The target is a DinB family protein from Paenibacillaceae, and the sequence used may be one domain of it. The site is a stretch of helix running alongside a loop, with nonpolar side chains in the middle and charged ones around the rim.

Target sequence: MVLTDIVKQFDLTRDALLKTVETVTESEAERVPDGFNNSIKWHAGHTLFATNRAFEIFESASYLPDHYGELFKPGTSPRDWTTGAPTLRQLIEQLELQKGKIREVFSHRTDHRLEPPFQLKAYGGLELHTAGELLNFFIFHEAMHVGHIKTFKQLLQTDEQAADTAAK

Starting binder, a 73-residue minibinder: MVDLTGFTGSPEDVARRLREIEDALDRGEISLEQFNQQVWRLMFAVYAERGSSPEAAALVARLKASIDRARRR

A model of the two together, with the target as the first chain:
């Protein structure tokens, strides 16, 4: 199988996310490491929330509970959550479900033009002109957050090793 | 769009909300595309309300089947 299909690329990236969080416990997912503002749970939820924007932009549809914005939009933090956040396992199920929805919506439609083009304000106003370019951006975005999660997993392992050494 | 105010995720509540969406489709109030979107939104809400369990997965599978049936007629 050739990996040039953008929907296939999304599947591989989402599968990397899901594998990375597969062994993370709820306790680990909730920790905000010293010097950081976010947690593994936040990064997973933020990825889910951000990718939901692909449906909003491409087909004017949204699939997530309305309160997820207050939990996961840019600038939020678990330290400030006043509503119950989903568990990591709930987010994993929704990430799996979203994978299927991405395939349904974007398969056979990657050449569809966005009218008007979608502007990436955080990237100097770079314009995305097709559904495929839109999906490619969210693949890039997700990969960055997978990197954050891997870093947080290492930080938690390092803390455990330091604690073990102190106990002797 | 299906009203999820007070949605509990129980099998009875899921069935009730699905019936509302199906009835709207049957009455011509929504298109097949809108039906598909609303049922998918309900699937995400099931996991939001019931967590990760075989029971939730079974409800989601039944919702996916309703989409397939609607596409066939």

All structures and outcomes here come from computation, and none has been measured at the bench.

The binder presents mainly its second helix. Its W40 and F44 lie against the target's Y63 and L97, its Y47 and A48 sit near the target's Q90, and its N36 and R71 reach the target's E104. Edits always refer to the binder, and each variant is built on and compared with the reference, the best design so far.

## Variant 1: Two histidines

What happens with W40H and Y47H? Predicted affinity is far lower. In the reference, W40 packs against the target's Y63, L97 and K101 and hydrogen-bonds to E104, while Y47 covers E93, Q94 and L97. The variant has no reliable docked position. Histidine is smaller and more polar than either residue, so lost packing is a plausible cause, though the two edits cannot be separated.

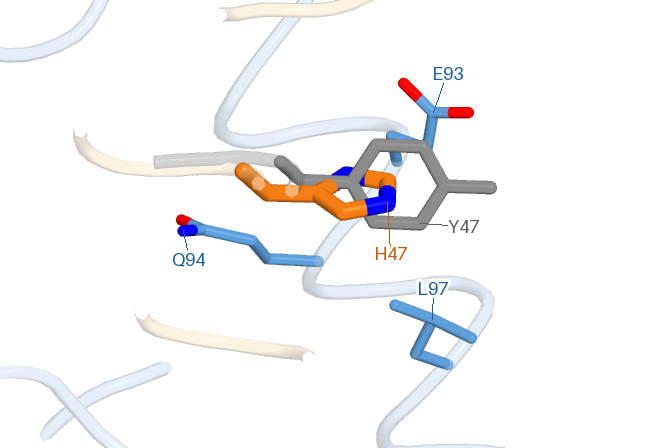
Y47H near the target's E93, Q94 and L97, with the old side chain gray, the new one orange and target residues blue. The close-ups each come from a single predicted structure, whose polar contacts are dashed; only those that persist from model to model count as bonds in the text.

## Variant 2: Along the second helix

How does the binder fare with E33K, W40R, F44V and Y47H? It is a much poorer predicted binder, with no dependable pose. E33K removes a like charge near the target's E59, which looks helpful on paper. But F44 normally touches the target's Y63, L64, Q94, L97 and Q98, and valine probably cannot span them. Arginine at 40 also puts a positive charge where tryptophan lay against the target's K101.

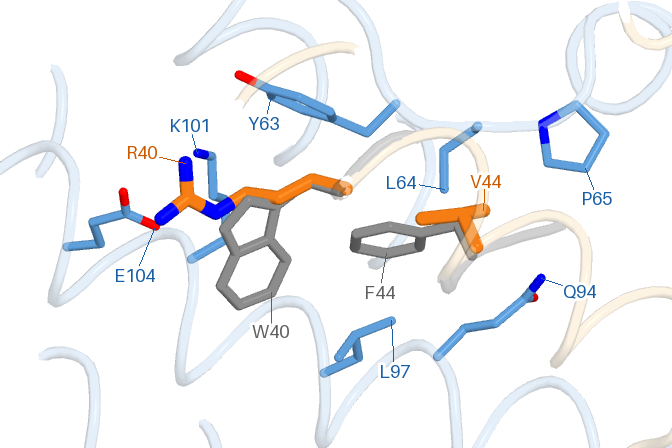
F44V and W40R, overlaid on the earlier pose, with target residues including Y63, L97, K101 and E104.

## Variant 3: More hydrophobic side chains

What do Q37M, F44W, G51I and K64M do together? The modelled interaction gets far weaker, and the binder's placement becomes uncertain. In the reference, Q37 rests on the target's A61 and Y63, while G51 and K64 only graze Q90 and L97, respectively. Tryptophan may be too large for the space F44 fills, and isoleucine restricts a loop backbone that glycine leaves flexible.

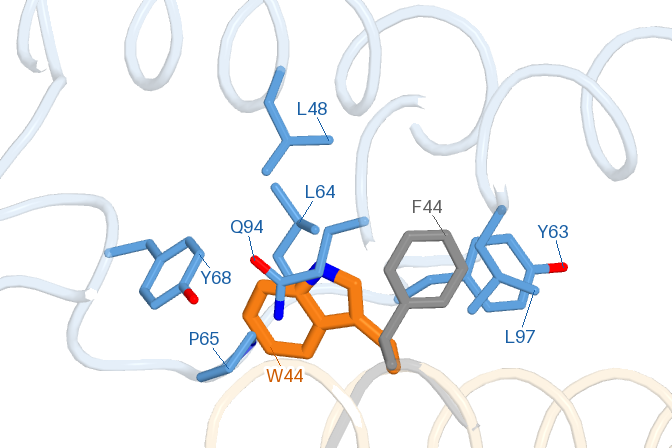
F44W, overlaid on the earlier pose, with target residues including Y63, L64, Q94 and L97.

## Variant 4: The helix end

And F44L, Y47R, A48I and G51T? The predicted effect is strongly negative. No convincing complex forms, so there are no new contacts to inspect. Leucine lacks the flat ring that F44 lays against the target. The backbones of Y47 and A48 had hydrogen-bonded to the target's Q90, and branched side chains at 48 and 51 might hinder that close approach.

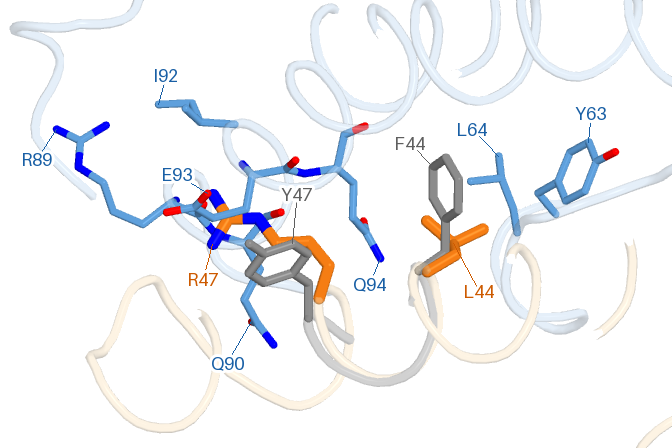
F44L and Y47R, overlaid on the earlier pose, with target residues including Y63, L64, Q90 and E93.

## Variant 5: Positions 44 and 64

Where do F44H and K64N lead? To much lower predicted affinity. H44 still packs on the target's Y63, L64, Q94 and L97 and hydrogen-bonds to Q94, but it no longer reaches Q98. N64 gives up a faint contact with L97, and the binder's A48 loses its backbone bond to Q90. The likely lesson is that a polar ring can occupy this largely nonpolar spot without suiting it as phenylalanine does.

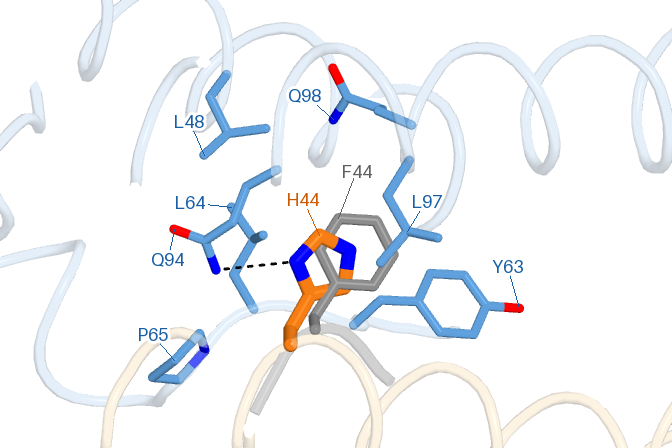
F44H among target residues including Y63, L64, Q94, L97 and Q98.

## Variant 6: Three tyrosines and a histidine

What comes of N36Y, W40Y, R41Y and R71H? Modelled binding is far weaker, and the binder moves to a different pose. Y41 packs on the target's I139 and F140, where R41 had rested on Y63, and Y40 only brushes E127 and N136. Neither Y36 nor H71 holds a lasting contact. The edits replace all three side chains that bonded to the target's E104, which may explain why the original site is abandoned.

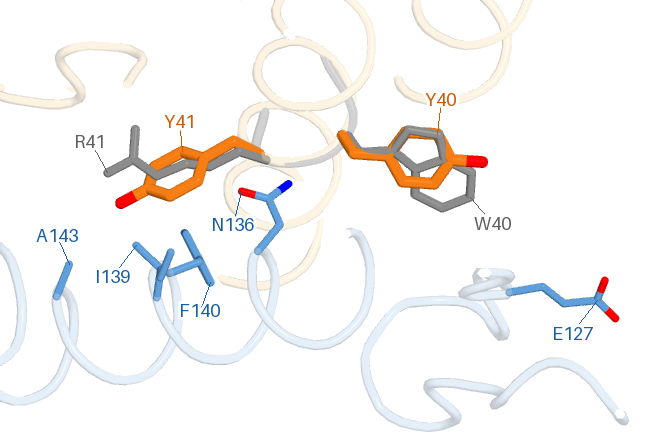
W40Y and R41Y with the target's E127, N136, I139 and F140, the old binder overlaid on the new pose.

## Variant 7: Positions 36 and 47

What about N36D and Y47A? Predicted affinity is higher, and this variant becomes the reference. N36 had hydrogen-bonded to the target's E104, whereas D36 forms a salt bridge with K101, despite the like charge of E104 nearby. A47 keeps only the contact with E93 out of those the tyrosine made.

Elsewhere, the binder's R41 gains a hydrogen bond to the backbone of the target's L64, and the backbone of E49 bonds to Q90. M43 leaves the target's L97, S52 leaves R89, and F44 loses its backbone bond to Q94. The salt bridge may drive the gain, or the small alanine may let the helix settle differently, but neither edit is tested alone.

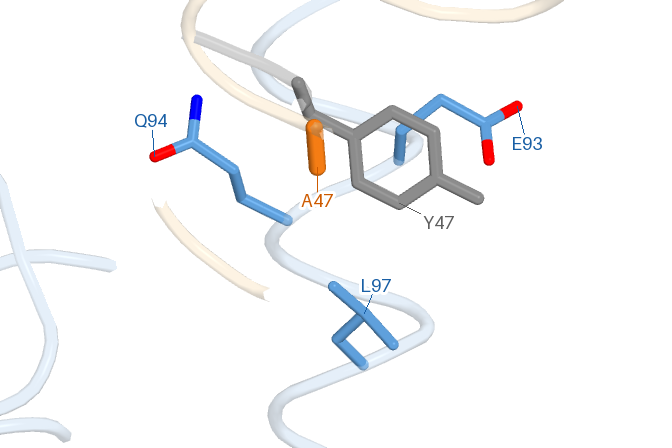
Y47A beside the target's E93, Q94 and L97.

## Variant 8: Positions 36, 40, 41 and 49

How do D36E, W40Y, R41I and E49P compare? They make a far poorer predicted binder that finds no settled pose. In the new reference, R41 packs on the target's Y63, bonds to the backbone of S62 and L64, and pairs with D66. Isoleucine can make none of those polar contacts. Tyrosine offers less surface than W40, glutamate shifts the charge facing K101, and proline may distort the helix end near Q90.

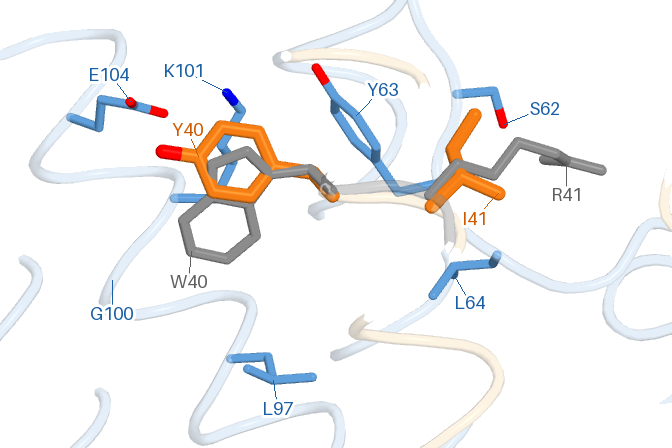
W40Y and R41I, overlaid on the earlier pose, with target residues including S62, Y63, L64, L97 and K101.

## Variant 9: The interface edges

What is the effect of E49Y and R71T? The modelled interaction weakens sharply, and no trustworthy pose remains. Threonine is short and uncharged, so it cannot replace the salt bridge from R71 to the target's E104. E49 binds the target's Q90 through its backbone, so the contacts say little about what tyrosine does there.

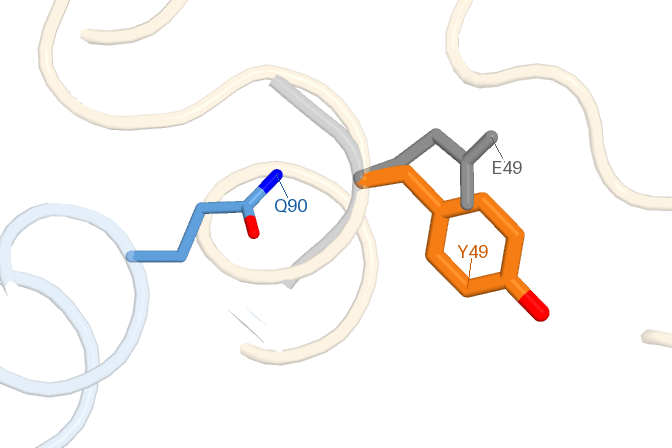
E49Y, overlaid on the earlier pose, with the target's Q90.

## Variant 10: Positions 41, 44, 49 and 50

What follows from R41Y, F44Y, E49D and R50K? Predicted affinity drops a long way, and the binder docks differently. Y41 meets the target's N136 and F140, and Y44 packs on L120, Y123, L126, F137 and F140. D49 and K50 lose touch with Q90. As in variant 6, which also carries R41Y, the binder lands near the target's F140, and the new hydrophobic contacts apparently do not repay the loss of the old site.

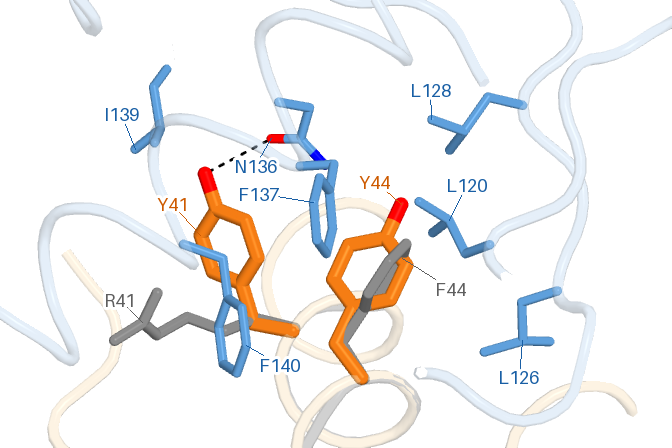
F44Y and R41Y with target residues including L120, L126, N136 and F140, the old binder overlaid on the new pose.

## Variant 11: Leucine and aspartate

How does the pair F44L and A47D perform? Its predicted effect is heavily negative, leaving the pose unresolved. A47 packs against the target's E93, so aspartate there would bring two negative charges together. Leucine again removes the ring at 44, and either change could be responsible.

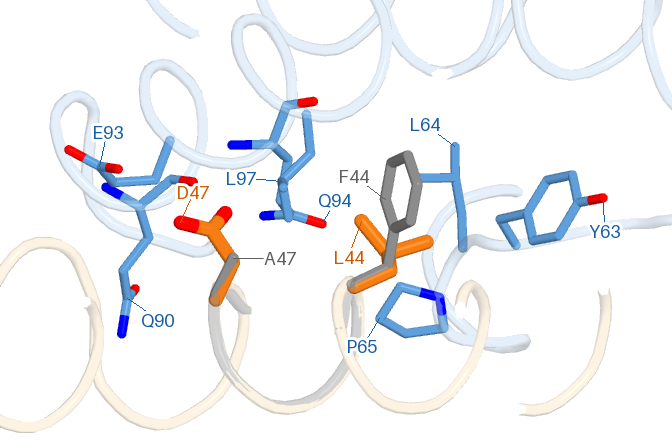
F44L and A47D, overlaid on the earlier pose, with target residues including Y63, L64, E93 and L97.

## Variant 12: Around the periphery

What happens with E33K, S52G, S53T and R62E? The modelled interaction gets stronger, and these edits are carried forward in a new reference. K33 only skims the target's E59, but the like-charge pairing is gone. G52 gives up serine's hydrogen bond to E93 and lightly touches R89 and E93. Positions 53 and 62 have no steady target contact before or after, and R41 loses its bonds to the backbone of the target's S62 and L64.

Relief of repulsion is a reasonable guess, since the contacts otherwise do not explain the gain. E33K also appeared in variant 2, where any benefit was presumably swamped by the other edits.

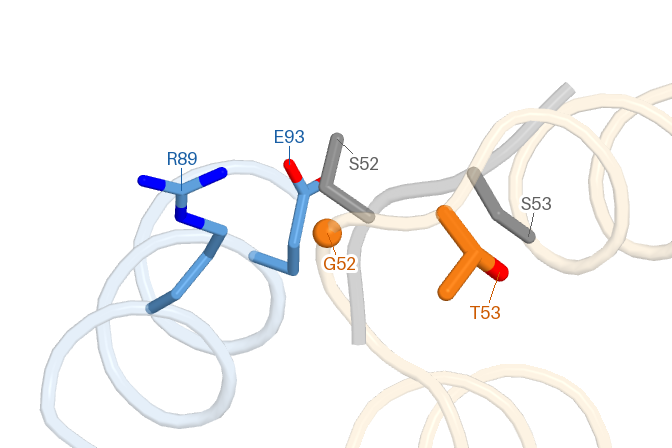
S52G and S53T with the target's R89 and E93.

## Variant 13: Positions 33, 36, 49 and 64

What do K33P, D36S, E49H and K64P bring? Far lower predicted affinity, with no credible docking. Serine cannot keep the salt bridge from D36 to the target's K101. K33 and K64 hardly touch the target, but both lie in helices, where proline can disrupt backbone hydrogen bonding. The contacts give no clear reading of H49.

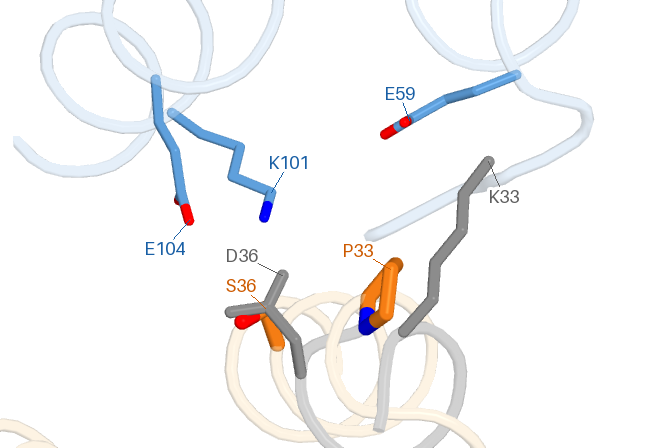
D36S and K33P, overlaid on the earlier pose, with the target's E59, K101 and E104.

## Variant 14: Three lysines and a serine

How do A48K, E49K, R50S and R71K fare? The result is a much poorer predicted binder. K48 keeps alanine's contacts with the target's P65 and Q90 and adds Y68, while R41 and F44 regain hydrogen bonds to S62 and Q94, respectively. However, K49 loses the backbone bond to Q90, S50 makes no steady contact, and K71 no longer forms a salt bridge with E104. These losses seem to outweigh the gains, and lysine may lack the reach that arginine has at 71.

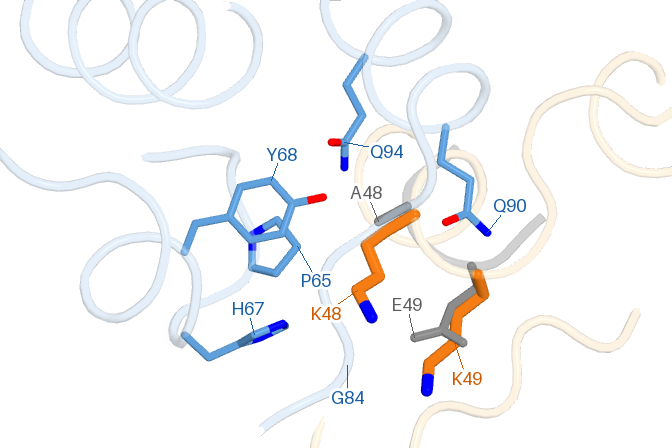
A48K and E49K with target residues including P65, Y68, Q90 and Q94.

## Variant 15: Positions 36, 41, 44 and 47

What is the outcome of D36N, R41Q, F44L and A47V? Modelled binding is much weaker, and the binder cannot be placed with confidence. N36 lacks the charge that paired with the target's K101, and Q41 is shorter than the arginine that lay on Y63. Valine adds bulk against E93, while leucine once more replaces the ring at 44. The cost cannot be assigned to any one edit.

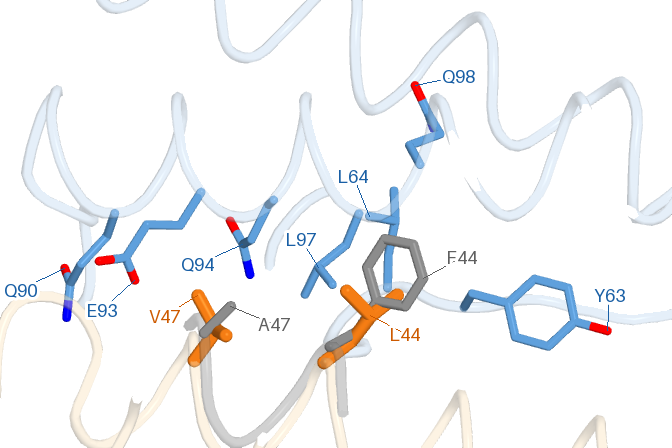
F44L and A47V, overlaid on the earlier pose, with target residues including Y63, L64, E93 and L97.

## What this target wants

The best design is variant 12, which carries E33K, N36D, Y47A, S52G, S53T and R62E. It is a far better predicted binder than the start, with a confidently modelled interface.

Final sequence: MVDLTGFTGSPEDVARRLREIEDALDRGEISLKQFDQQVWRLMFAVAAERGGTPEAAALVAELKASIDRARRR

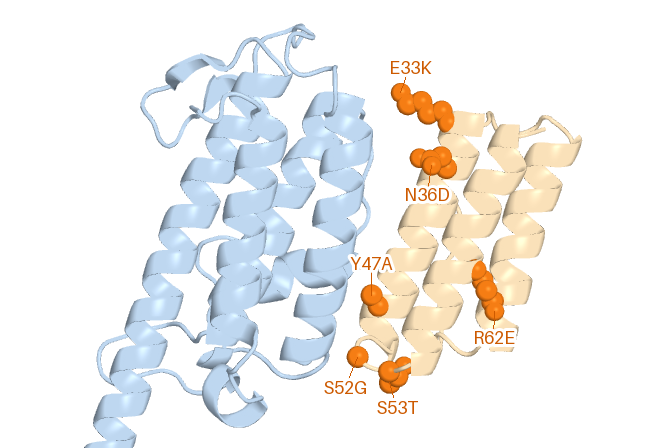
The final complex, with the target pale blue, the binder pale orange and side chains that differ from the start as orange spheres.

The predictions favor tryptophan at binder position 40 and phenylalanine at 44, packed against the target's Y63 and L97, with R41 on Y63 and Q37 on A61 beside them. Every variant that replaces W40, R41 or F44 is a much poorer predicted binder, although each carries other edits too.

Around this core, they favor matched charges: aspartate at 36 for the target's K101, arginine at 71 for E104, and possibly no acid at 33 near E59. At the other end, alanines at 47 and 48 sit against the target's E93 and P65, with the backbone of 48 and 49 bonding to Q90.

The changes to avoid, as far as these combined edits show, are resizing the core rings or making them more polar, tyrosine at 41, an acid facing the target's E93, prolines in the helices, and losing either salt bridge.